Designing an antibody Fv against a FecR domain-containing protein

The target is a FecR domain-containing protein from Sphingosinicellaceae: MASGPGLAGIATVKRVTGSAAIERNKKPLPVVAGTKLETGDLLSTGKDGRISVTFIDDSRFSVGPGSRIRLTRFDFDDATHKGTSNTQVEKGALAVVSGQIAHENPKGMTVQTPTSVLGVRGTRFVVTVK

The starting binder is an antibody Fv with heavy and light variable domains: VH: EVQLVQSGAEVKKPGSSVKVSCKASGYTFTKYYMHWVRQAPGQGLEWIGYIFPGKGVKKYAQKFQGRVTLTSDKSTSTAYMELSSLRSEDTAVYYCARGLTRLTRKTVWGQGTTVTVSS VL: DIQMTQSPSSLSASVGDRVTITCRASEHVYHFFSWYQQKPGKVPKLLIYNADDLEEGVPSRFSGSGSGTDFTLTISSLQPEDVATYYCQHKYKRRLTFGQGTRLEIK

Backbone model:
Amino acid sequence: MASGPGLAGIATVKRVTGSAAIERNKKPLPVVAGTKLETGDLLSTGKDGRISVTFIDDSRFSVGPGSRIRLTRFDFDDATHKGTSNTQVEKGALAVVSGQIAHENPKGMTVQTPTSVLGVRGTRFVVTVK
Amino acid sequence: EVQLVQSGAEVKKPGSSVKVSCKASGYTFTKYYMHWVRQAPGQGLEWIGYIFPGKGVKKYAQKFQGRVTLTSDKSTSTAYMELSSLRSEDTAVYYCARGLTRLTRKTVWGQGTTVTVSS
Amino acid sequence: DIQMTQSPSSLSASVGDRVTITCRASEHVYHFFSWYQQKPGKVPKLLIYNADDLEEGVPSRFSGSGSGTDFTLTISSLQPEDVATYYCQHKYKRRLTFGQGTRLEIK
């Protein structure tokens, strides 16, 4: 059994359409609404696939078609709203609505692409990687 | 089952203090923060503050700063709200409410404690 | 503290009517916003969280919309059991400030 926070998960899948996959430690997870996500999970979508996710800090991810997204780090203290979040967008499109982590500290949430590291704060934005 | 059971109704005189208890069961008391909210007769809900028992972190609404003290006892899984220098406008039902879990939005409410302040 | 102002303070409507209640926050609260229902003598019940997400078990006639400072709760077809006081609430930066409430009654 992994240590504490991983047991409760860091996010929940809200909607899945089209072709999609979720992997943990290279093993597949159910790709349905209600699936609990953990740090390290890989989200993938086919040409017609989309995945919507809500994190425990109330941030939202919308994973567009043709995407590969890894949840590389997520630590959140619900009492103080302090935390850190890092997400790797390997390809495709990710739409983000910032949550409590970024609003408490703008530098706490980052999105990494093959060419850059993007800082975010209290906003809606889209990251696209071809 | 998650339950929050509050202490019984109180009748107090102006200028005195009241301490309301909220005993939690069915979850890990130290992993969730506890809010206190009141509702005066015929009025809306008014947030008082929170405490996070695991770390002792507290925050009070500005209106109550200086008059409210939130505490907890981990050994009995009980949260307390003490309100001092009572006035007639403090007459209300006082609720404890367990805050958010890491994965859910559901707030669990205590049954309420009626505090009446009259001379 | 962030103030939440609801409109209207009370309303009466007939069964089957579309009902709209609005809430304005004094500061930008993004989507960290909820709607609650409170029936007489009961504790508040969560209806909508994150501005537009329906809580499990809540009838689909309830919906929420908005972000930032302006939010709307809609009941698409009012039912007798919807008689209650409705509260908006933000949870931005751990605060749980409520609006003053909207009392909904059946004509």
């Amino acid at each position: 059994m992994a240590s504490g926070p991983g047991l409760a998960g860091i996010a929940t899948v809200k909607r899945v359409t089209g072709s999609a996959a979720i992997e943990r430690n290279k093993k597949p997870l159910p790709v349905v609404a209600g699936t609990k996500l953990e740090t390290g999970d890989l989200l993938s979508t086919g040409k017609d696939g989309r995945i919507s996710v809500t994190f425990i800090d109330d941030s939202r991810f919308s994973v567009g078609p043709g995407s590969r997204i890894r949840l590389t780090r997520f630590d959140f203290d619900d009492a103080t709203h302090k935390g850190t979040s890092n997400t790797q967008v390997e390809k495709g499109a990710l739409a983000v609505v910032s949550g409590q982590i970024a609003h408490e500290n703008p530098k706490g949430m980052t999105v990494q692409t093959p060419t850059s590291v993007l800082g975010v704060r209290g906003t809606r934005f889209v990251v696209t990687v071809k | 089952e998650v339950q929050l059971v509050q202490s019984g109704a109180e009748v107090k005189k102006p200028g005195s203090s009241v301490k309301v208890s909220c005993k939690a069961s069915g979850y890990t008391f130290t992993k969730y923060y506890m809010h206190w909210v009141r509702q005066a007769p015929g009025q809306g809900l008014e947030w008082i503050g929170y405490i996070f028992p695991g770390k002792g972190v507290k925050k009070y609404a500005q209106k109550f700063q200086g008059r409210v003290t939130l505490t907890s006892d981990k050994s009995t899984s009980t949260a307390y709200m003490e309100l001092s220098s009572l006035r007639s406008e403090d007459t209300a039902v006082y609720y404890c409410a367990r805050g958010l879990t890491r994965l859910t939005r559901k707030t669990v409410w205590g049954q309420g404690t009626t505090v009446t302040v009259s001379s | 503290d962030i103030q939440m102002t609801q409109s209207p303070s009370s309303l009466s409507a007939s069964v089957g009517d579309r009902v709209t209640i609005t809430c304005r926050a004094s500061e930008h609260v993004y989507h960290f916003f909820s709607w609650y229902q409170q029936k007489p003598g009961k504790v508040p019940k969560l209806l909508i969280y994150n501005a537009d997400d329906l809580e499990e078990g809540v009838p689909s006639r309830f919906s929420g919309s908005g972000s930032g400072t302006d939010f709307t709760l809609t009941i698409s077809s009012l039912q007798p059991e919807d008689v209650a006081t409705y509260y908006c609430q933000h949870k931005y930066k751990r605060r749980l400030t409520f609006g003053q409430g909207t009392r909904l009654e059946i004509k």

Binder residues carry the prefix H: (heavy) or L: (light), and target residues have none. Numbering is sequential along each chain and follows no antibody scheme. All structures and outcomes here come from computed models of the complex, and none was measured.

The site is rich in charged residues. At the start, the light chain forms salt bridges from L:Lys91 to Asp58, L:Asp52 to Arg60 and L:Arg94 to Glu104, while L:Tyr49 hydrogen-bonds to Lys14. The rings of L:Tyr30 and L:Phe32 lie against His103, which sits in a helix. The heavy chain meets target loops: H:Arg102 rests on Ile56, H:Lys55 pairs with Asp77, and H:Tyr33 and H:Phe52 together cover Asp78 and Ala79. Each trial alters the running best, initially this design, and is compared with it.

Trial 1. L:F32Y, in CDR-L1, is predicted to be harmful. The original phenylalanine nestles among Asp58, Gly99, Gln100 and His103. Tyrosine adds only a hydroxyl, yet the variant cannot be placed reliably on the target, so there are no new contacts to explain the drop. The starting design remains the running best.

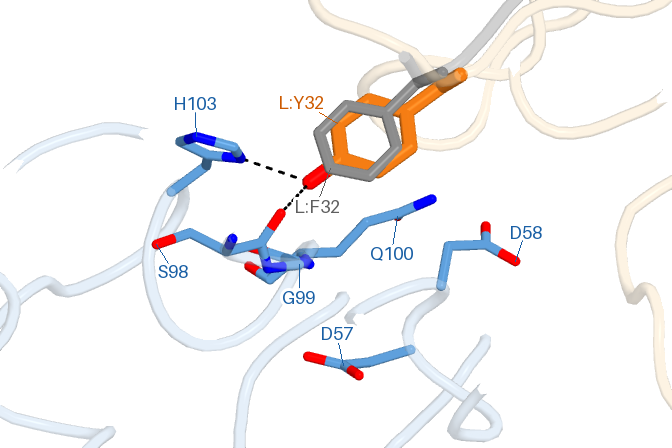
L:F32Y near Asp58, Gly99, Gln100 and His103, with the old side chain in gray, the new one in orange and target residues in blue. Throughout, dashed lines are the polar contacts of just the one model drawn; the discussion ignores those that don't recur across predictions.

Trial 2. L:N50M, in CDR-L2, ranks about level with the running best. Asparagine lies against Asp58 and hydrogen-bonds to Arg60 through its own backbone. In a shifted pose, the longer, flexible methionine touches Thr54, Asp58 and Arg60 but lacks that bond. Wider packing may offset the lost polar contact. The replacement is not kept.

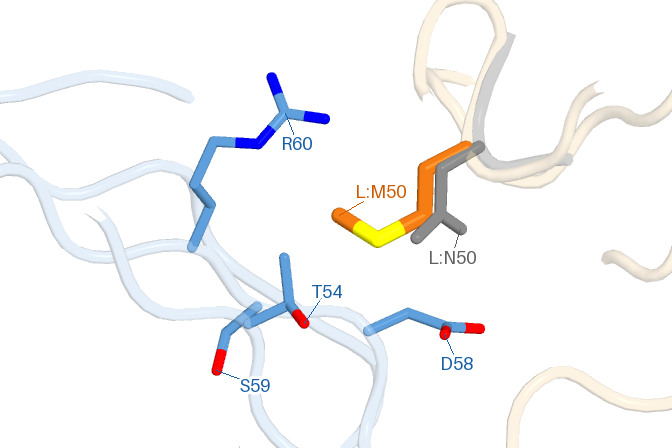
L:N50M beside Thr54, Asp58, Ser59 and Arg60.

Trial 3. With L:N50E, computed binding goes down sharply. The asparagine's contacts with Asp58 and Arg60 give way to a complex too uncertain to interpret. Arg60 might seem a good partner for glutamate, but this position also adjoins Asp58, and repulsion between the two carboxylates is a plausible cause. Asparagine stays.

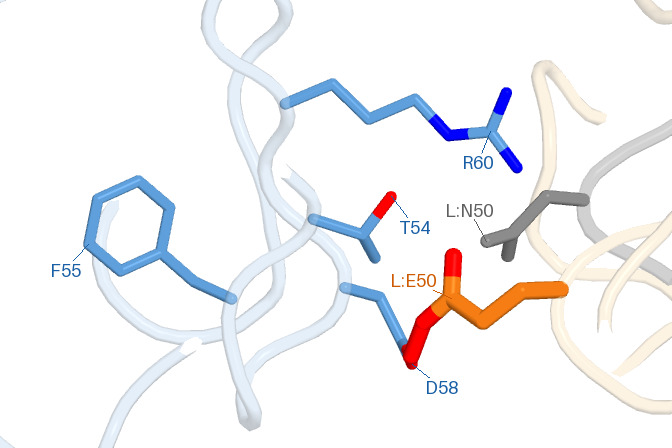
L:N50E with Thr54, Phe55, Asp58 and Arg60.

Trial 4. L:R94K, in CDR-L3, is predicted to be helpful. Lysine preserves the arginine's salt bridge to Glu104 and its packing against Thr80 and His81, while giving up a hydrogen bond to the Thr80 backbone. Elsewhere, H:Arg105 gains a contact with Ala8. The slimmer cation may fit more easily here, although the contacts do not clearly account for the gain. This variant becomes the running best.

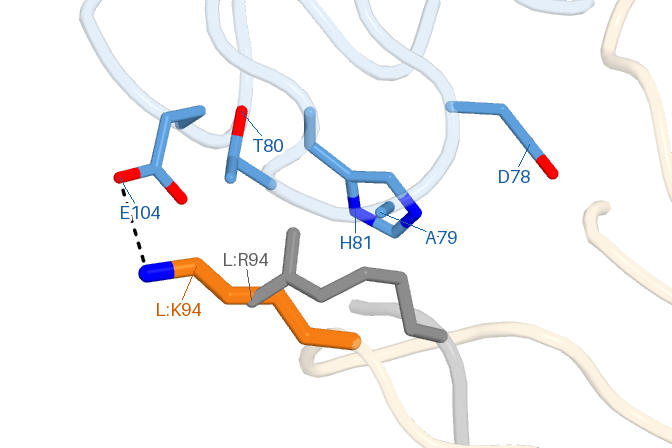
L:R94K among Thr80, His81 and Glu104.

Trial 5. H:Y32V, in CDR-H1, is predicted to be harmless, with no real gain. The tyrosine only grazes Ser3, and valine makes no lasting contact with the target. H:Tyr50 loses a hydrogen bond to the Ala79 backbone, and H:Arg105 leaves Ala8, at no evident cost. The position appears peripheral, and the replacement is set aside.

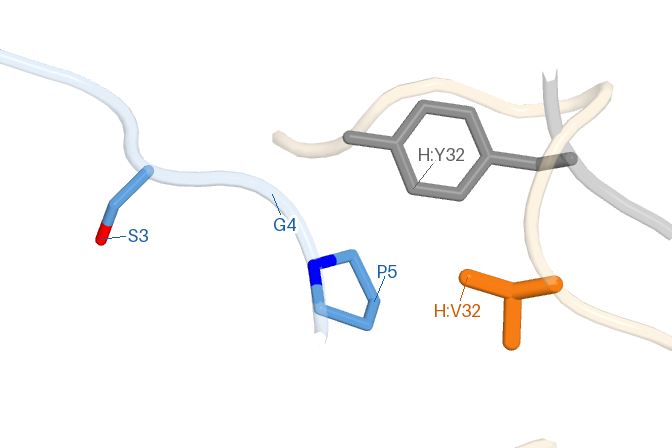
H:Y32V near Ser3, Gly4 and Pro5.

Trial 6. L:N50G leaves computed binding about the same. Glycine gives up the packing against Asp58 but retains the bond to Arg60, which needs only backbone atoms. In the heavy chain, H:Phe52 gains contact with Ala79 as H:Tyr50 loses it, and H:Tyr33 drops a hydrogen bond to Asp77. The asparagine side chain seems dispensable, but the running best is unchanged.

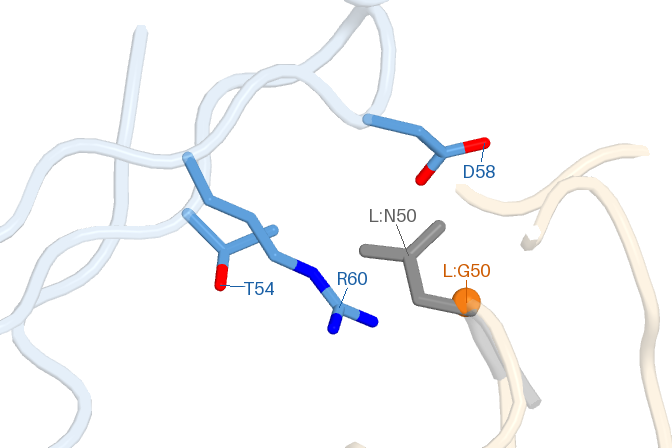
L:N50G next to Thr54, Asp58 and Arg60.

Trial 7. L:D53K, in CDR-L2, is predicted to be severely damaging. Aspartate lies against Lys14 and hydrogen-bonds to Thr54, whereas the lysine variant yields no trustworthy pose. Reversing the charge probably puts a cation close to both Lys14 and Arg60, which would repel it. The replacement is discarded.

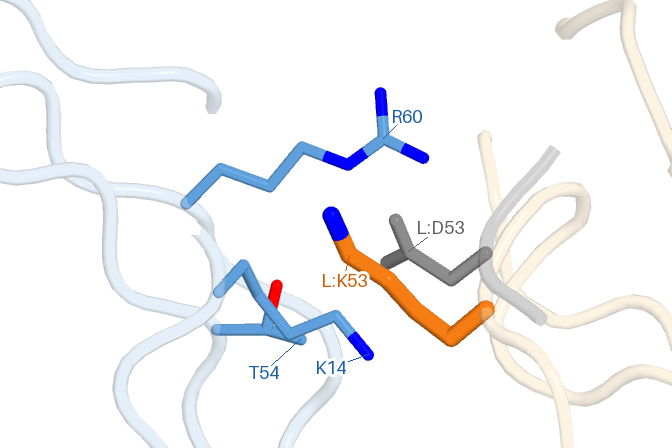
L:D53K laid onto the earlier design's pose, with Lys14, Thr54 and Arg60.

Trial 8. L:Y30L, in CDR-L1, ranks far lower. In the running best, tyrosine rests on His103 and Thr123; with leucine, the binder's placement becomes uncertain. Leucine is hydrophobic, but it is shorter and branched, and probably cannot supply the flat face that an aromatic ring offers a histidine. Tyrosine is retained.

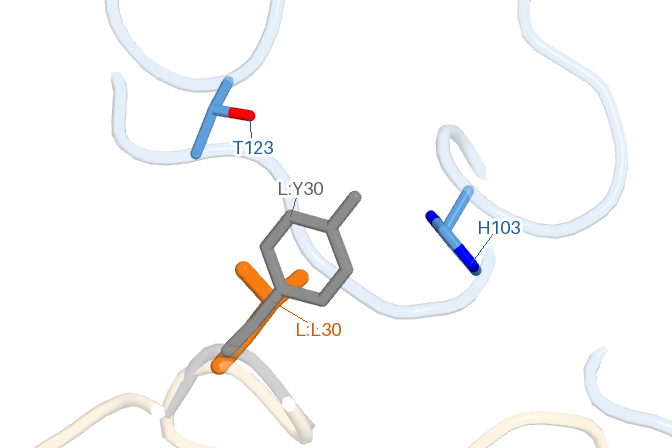
L:Y30L beside His103 and Thr123.

Trial 9. With L:D53E, computed binding goes up. Glutamate keeps the aspartate's contact with Lys14 and hydrogen bond to Thr54, then adds packing against Thr54 and salt bridges to both Lys14 and Arg60. One extra methylene apparently brings the same charge within reach of two cations. H:Arg105 loses its contact with Ala8. This replacement joins L:R94K in the running best.

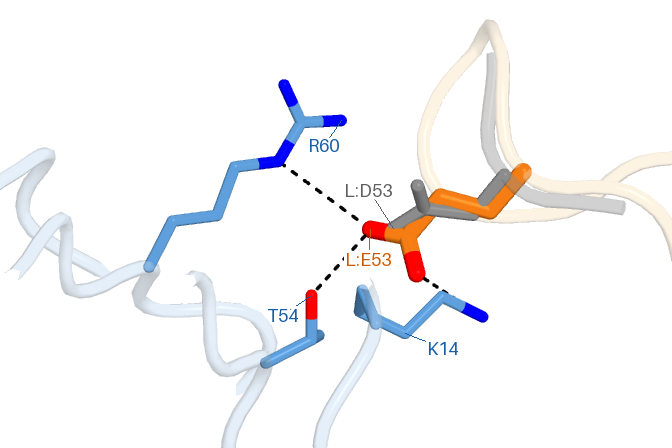
L:D53E with Lys14, Thr54 and Arg60.

Trial 10. L:F32Y, now tried on the updated running best, ranks far lower. Tyrosine keeps the phenylalanine's contacts with Asp58, Gln100 and His103 and adds a hydrogen bond to His103, but no longer touches Gly99. The pose moves, and hydrogen bonds from H:Thr101 to Asp78 and from the L:Lys91 backbone to Gln100 disappear. The contacts do not establish which change is costly, but a new hydrogen bond is evidently no guarantee of improvement. The variant is dropped.

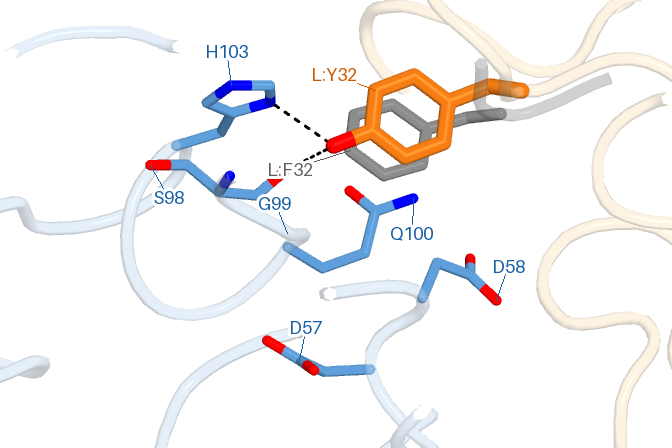
L:F32Y among Asp58, Gly99, Gln100 and His103.

Trial 11. A repeat of L:Y30L is again predicted to be very harmful. Tyrosine here touches His103 alone, and the leucine variant once more has no dependable placement. The same result in two backgrounds strengthens the inference that the ring matters, and tyrosine stays.

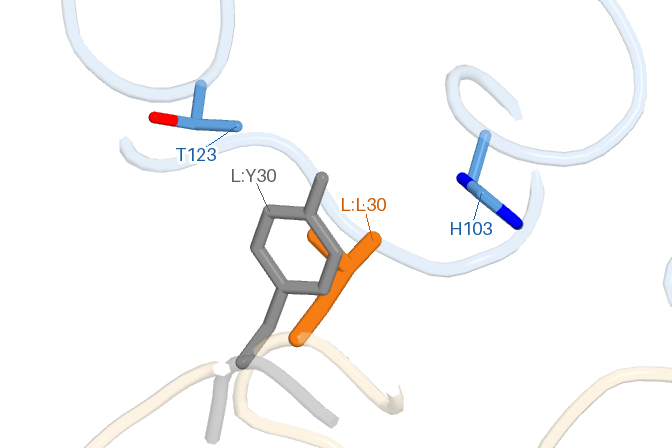
L:Y30L shown with His103 and Thr123.

Trial 12. L:N50Y sends computed binding steeply down. Asparagine now hydrogen-bonds to Asp58 as well as touching it, and its backbone still bonds to Arg60. No convincing complex emerges with tyrosine. Since glycine and methionine are tolerated in earlier backgrounds, crowding by a large, rigid ring is a likelier cause than loss of the amide. The running best stands.

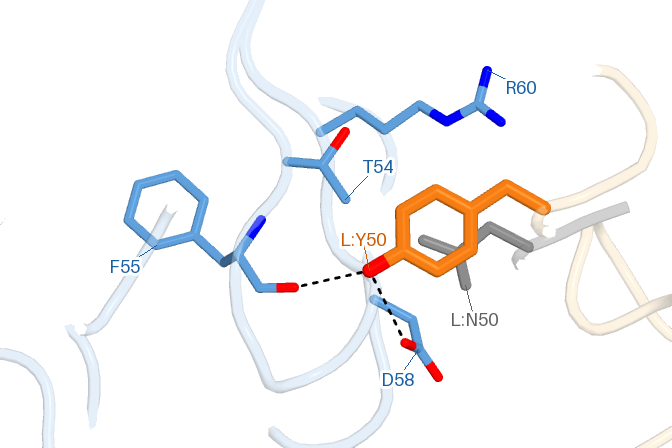
L:N50Y near Thr54, Phe55, Asp58 and Arg60.

Trial 13. L:Y30F + L:E53D ranks lower. Phenylalanine lies against His103 as tyrosine does. Aspartate holds on to the Thr54 hydrogen bond and the Arg60 salt bridge, but loses the salt bridge to Lys14 and the packing against Thr54. Meanwhile, H:Tyr33 trades contacts at Asp78 and Ala79 for one at Asp77. The shorter acid is a reasonable suspect given trial 9, though the effect of L:Y30F is not isolated. Neither replacement is kept.

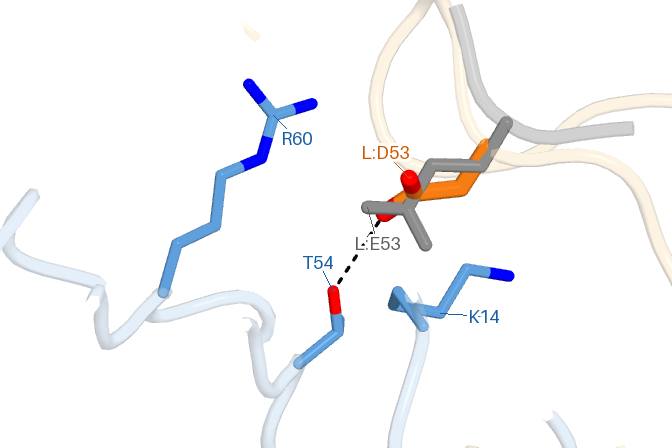
L:E53D beside Lys14, Thr54 and Arg60.

Trial 14. H:Y32M + H:L103Y is predicted to be tolerated, with little net change. H:Tyr32 only brushes Leu7, and methionine finds no stable partner. In CDR-H3, H:Leu103 rests on Ile56, whereas tyrosine lies against Thr54 and Phe55 and hydrogen-bonds to their backbones. These new contacts may simply balance the lost hydrophobic one. The pair is not carried forward.

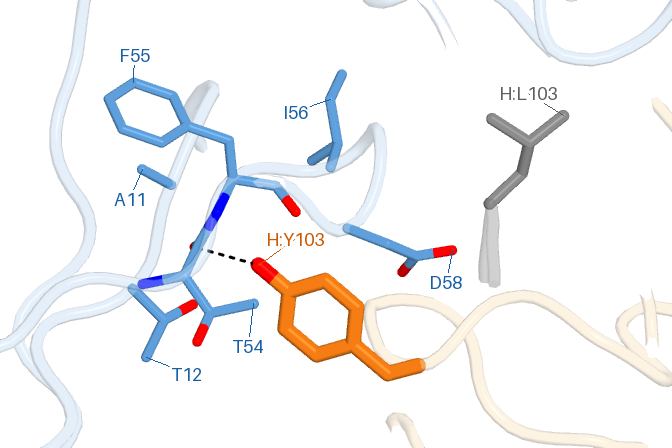
H:L103Y with the old binder laid onto the new pose, near Thr54, Phe55 and Ile56.

Trial 15. L:F32E is predicted to be strongly damaging. It removes the ring that sits among Asp58, Gly99, Gln100 and His103, and the modelled complex becomes unreliable. Lost aromatic packing and a negative charge beside Asp58 could both contribute, the latter echoing trial 3. The replacement is rejected.

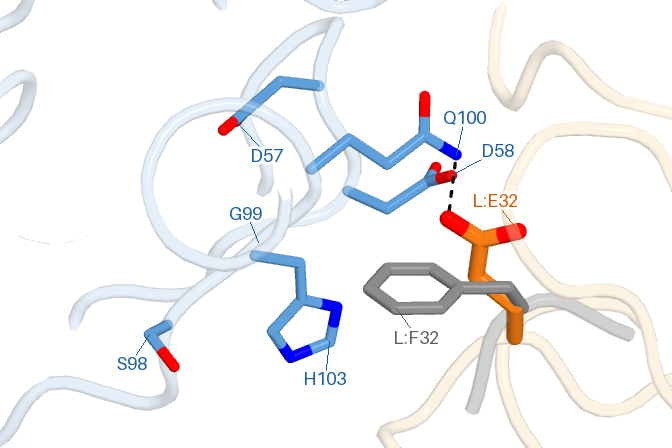
L:F32E with Asp58, Gly99, Gln100 and His103.

Trial 16. H:T101D + L:F32Y is predicted to be highly advantageous. In CDR-H3, threonine touches and hydrogen-bonds to Asp78, while the new aspartate has no persistent target contact. The pose shifts, and L:Tyr32 keeps all the phenylalanine's packing, including Gly99, while hydrogen-bonding to His103 and the Gln100 backbone. H:Leu103 gains contacts with Gly9 and Lys36, as does L:His31 with Arg60. L:Lys91 loses its bond to Gln100, and L:Tyr92 leaves His103. Because L:F32Y alone ranks far lower on this same background, its effect depends on H:T101D. Perhaps releasing Asp78 lets the binder settle where the hydroxyl fits, but H:T101D is never tried alone, so its own share is unknown. Both replacements enter the running best.

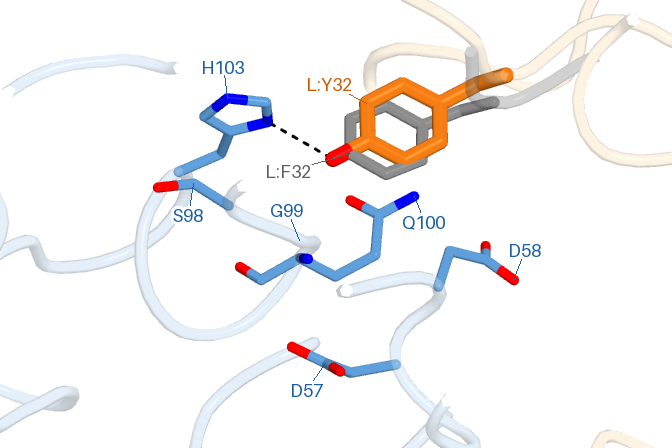
L:F32Y beside Asp58, Gly99, Gln100 and His103.

The best design overall carries H:T101D + L:F32Y + L:D53E + L:R94K and ranks far higher than the start, with a confidently predicted interface: VH: EVQLVQSGAEVKKPGSSVKVSCKASGYTFTKYYMHWVRQAPGQGLEWIGYIFPGKGVKKYAQKFQGRVTLTSDKSTSTAYMELSSLRSEDTAVYYCARGLDRLTRKTVWGQGTTVTVSS VL: DIQMTQSPSSLSASVGDRVTITCRASEHVYHYFSWYQQKPGKVPKLLIYNADELEEGVPSRFSGSGSGTDFTLTISSLQPEDVATYYCQHKYKKRLTFGQGTRLEIK

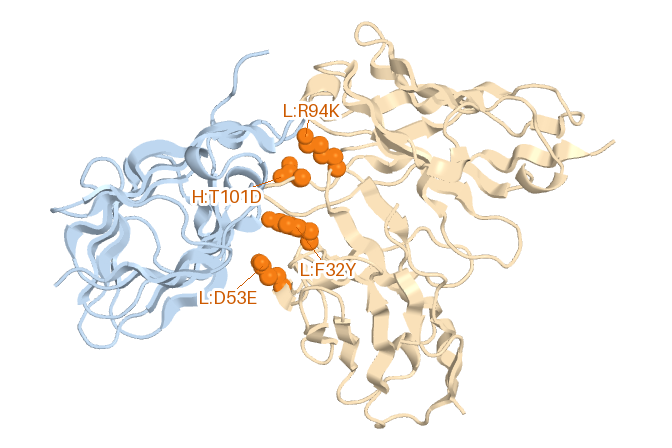
The whole final complex, with the target in pale blue, the binder in pale orange and side chains that differ from the start as orange spheres.

Against this target, the predictions favor aromatic rings at His103 and complementary charges around the site. L:Tyr30 and L:Tyr32 supply the rings, although tyrosine at L:32 outranks phenylalanine only alongside H:Asp101. Lys14 and Arg60 call for acids, with L:Asp52 pairing with Arg60 and the longer L:Glu53 reaching both. Opposite Glu104, lysine is preferred to arginine at L:94.

In the final model, the heavy chain meets the acidic patches with cations: H:Lys55 at Asp77, H:Arg102 at Asp58 and Asp78, and H:Arg105 at Asp58. H:Tyr33 and H:Phe52 cover Ala79. None of these heavy-chain residues is varied, so their value is inferred from contacts alone. H:32 and H:103 appear more permissive than the light-chain rings, and L:50 accepts a small or flexible neutral residue. The predictions argue against glutamate beside Asp58 at L:32 or L:50, a bulky ring at L:50, lysine at L:53 and leucine in place of the ring at L:30.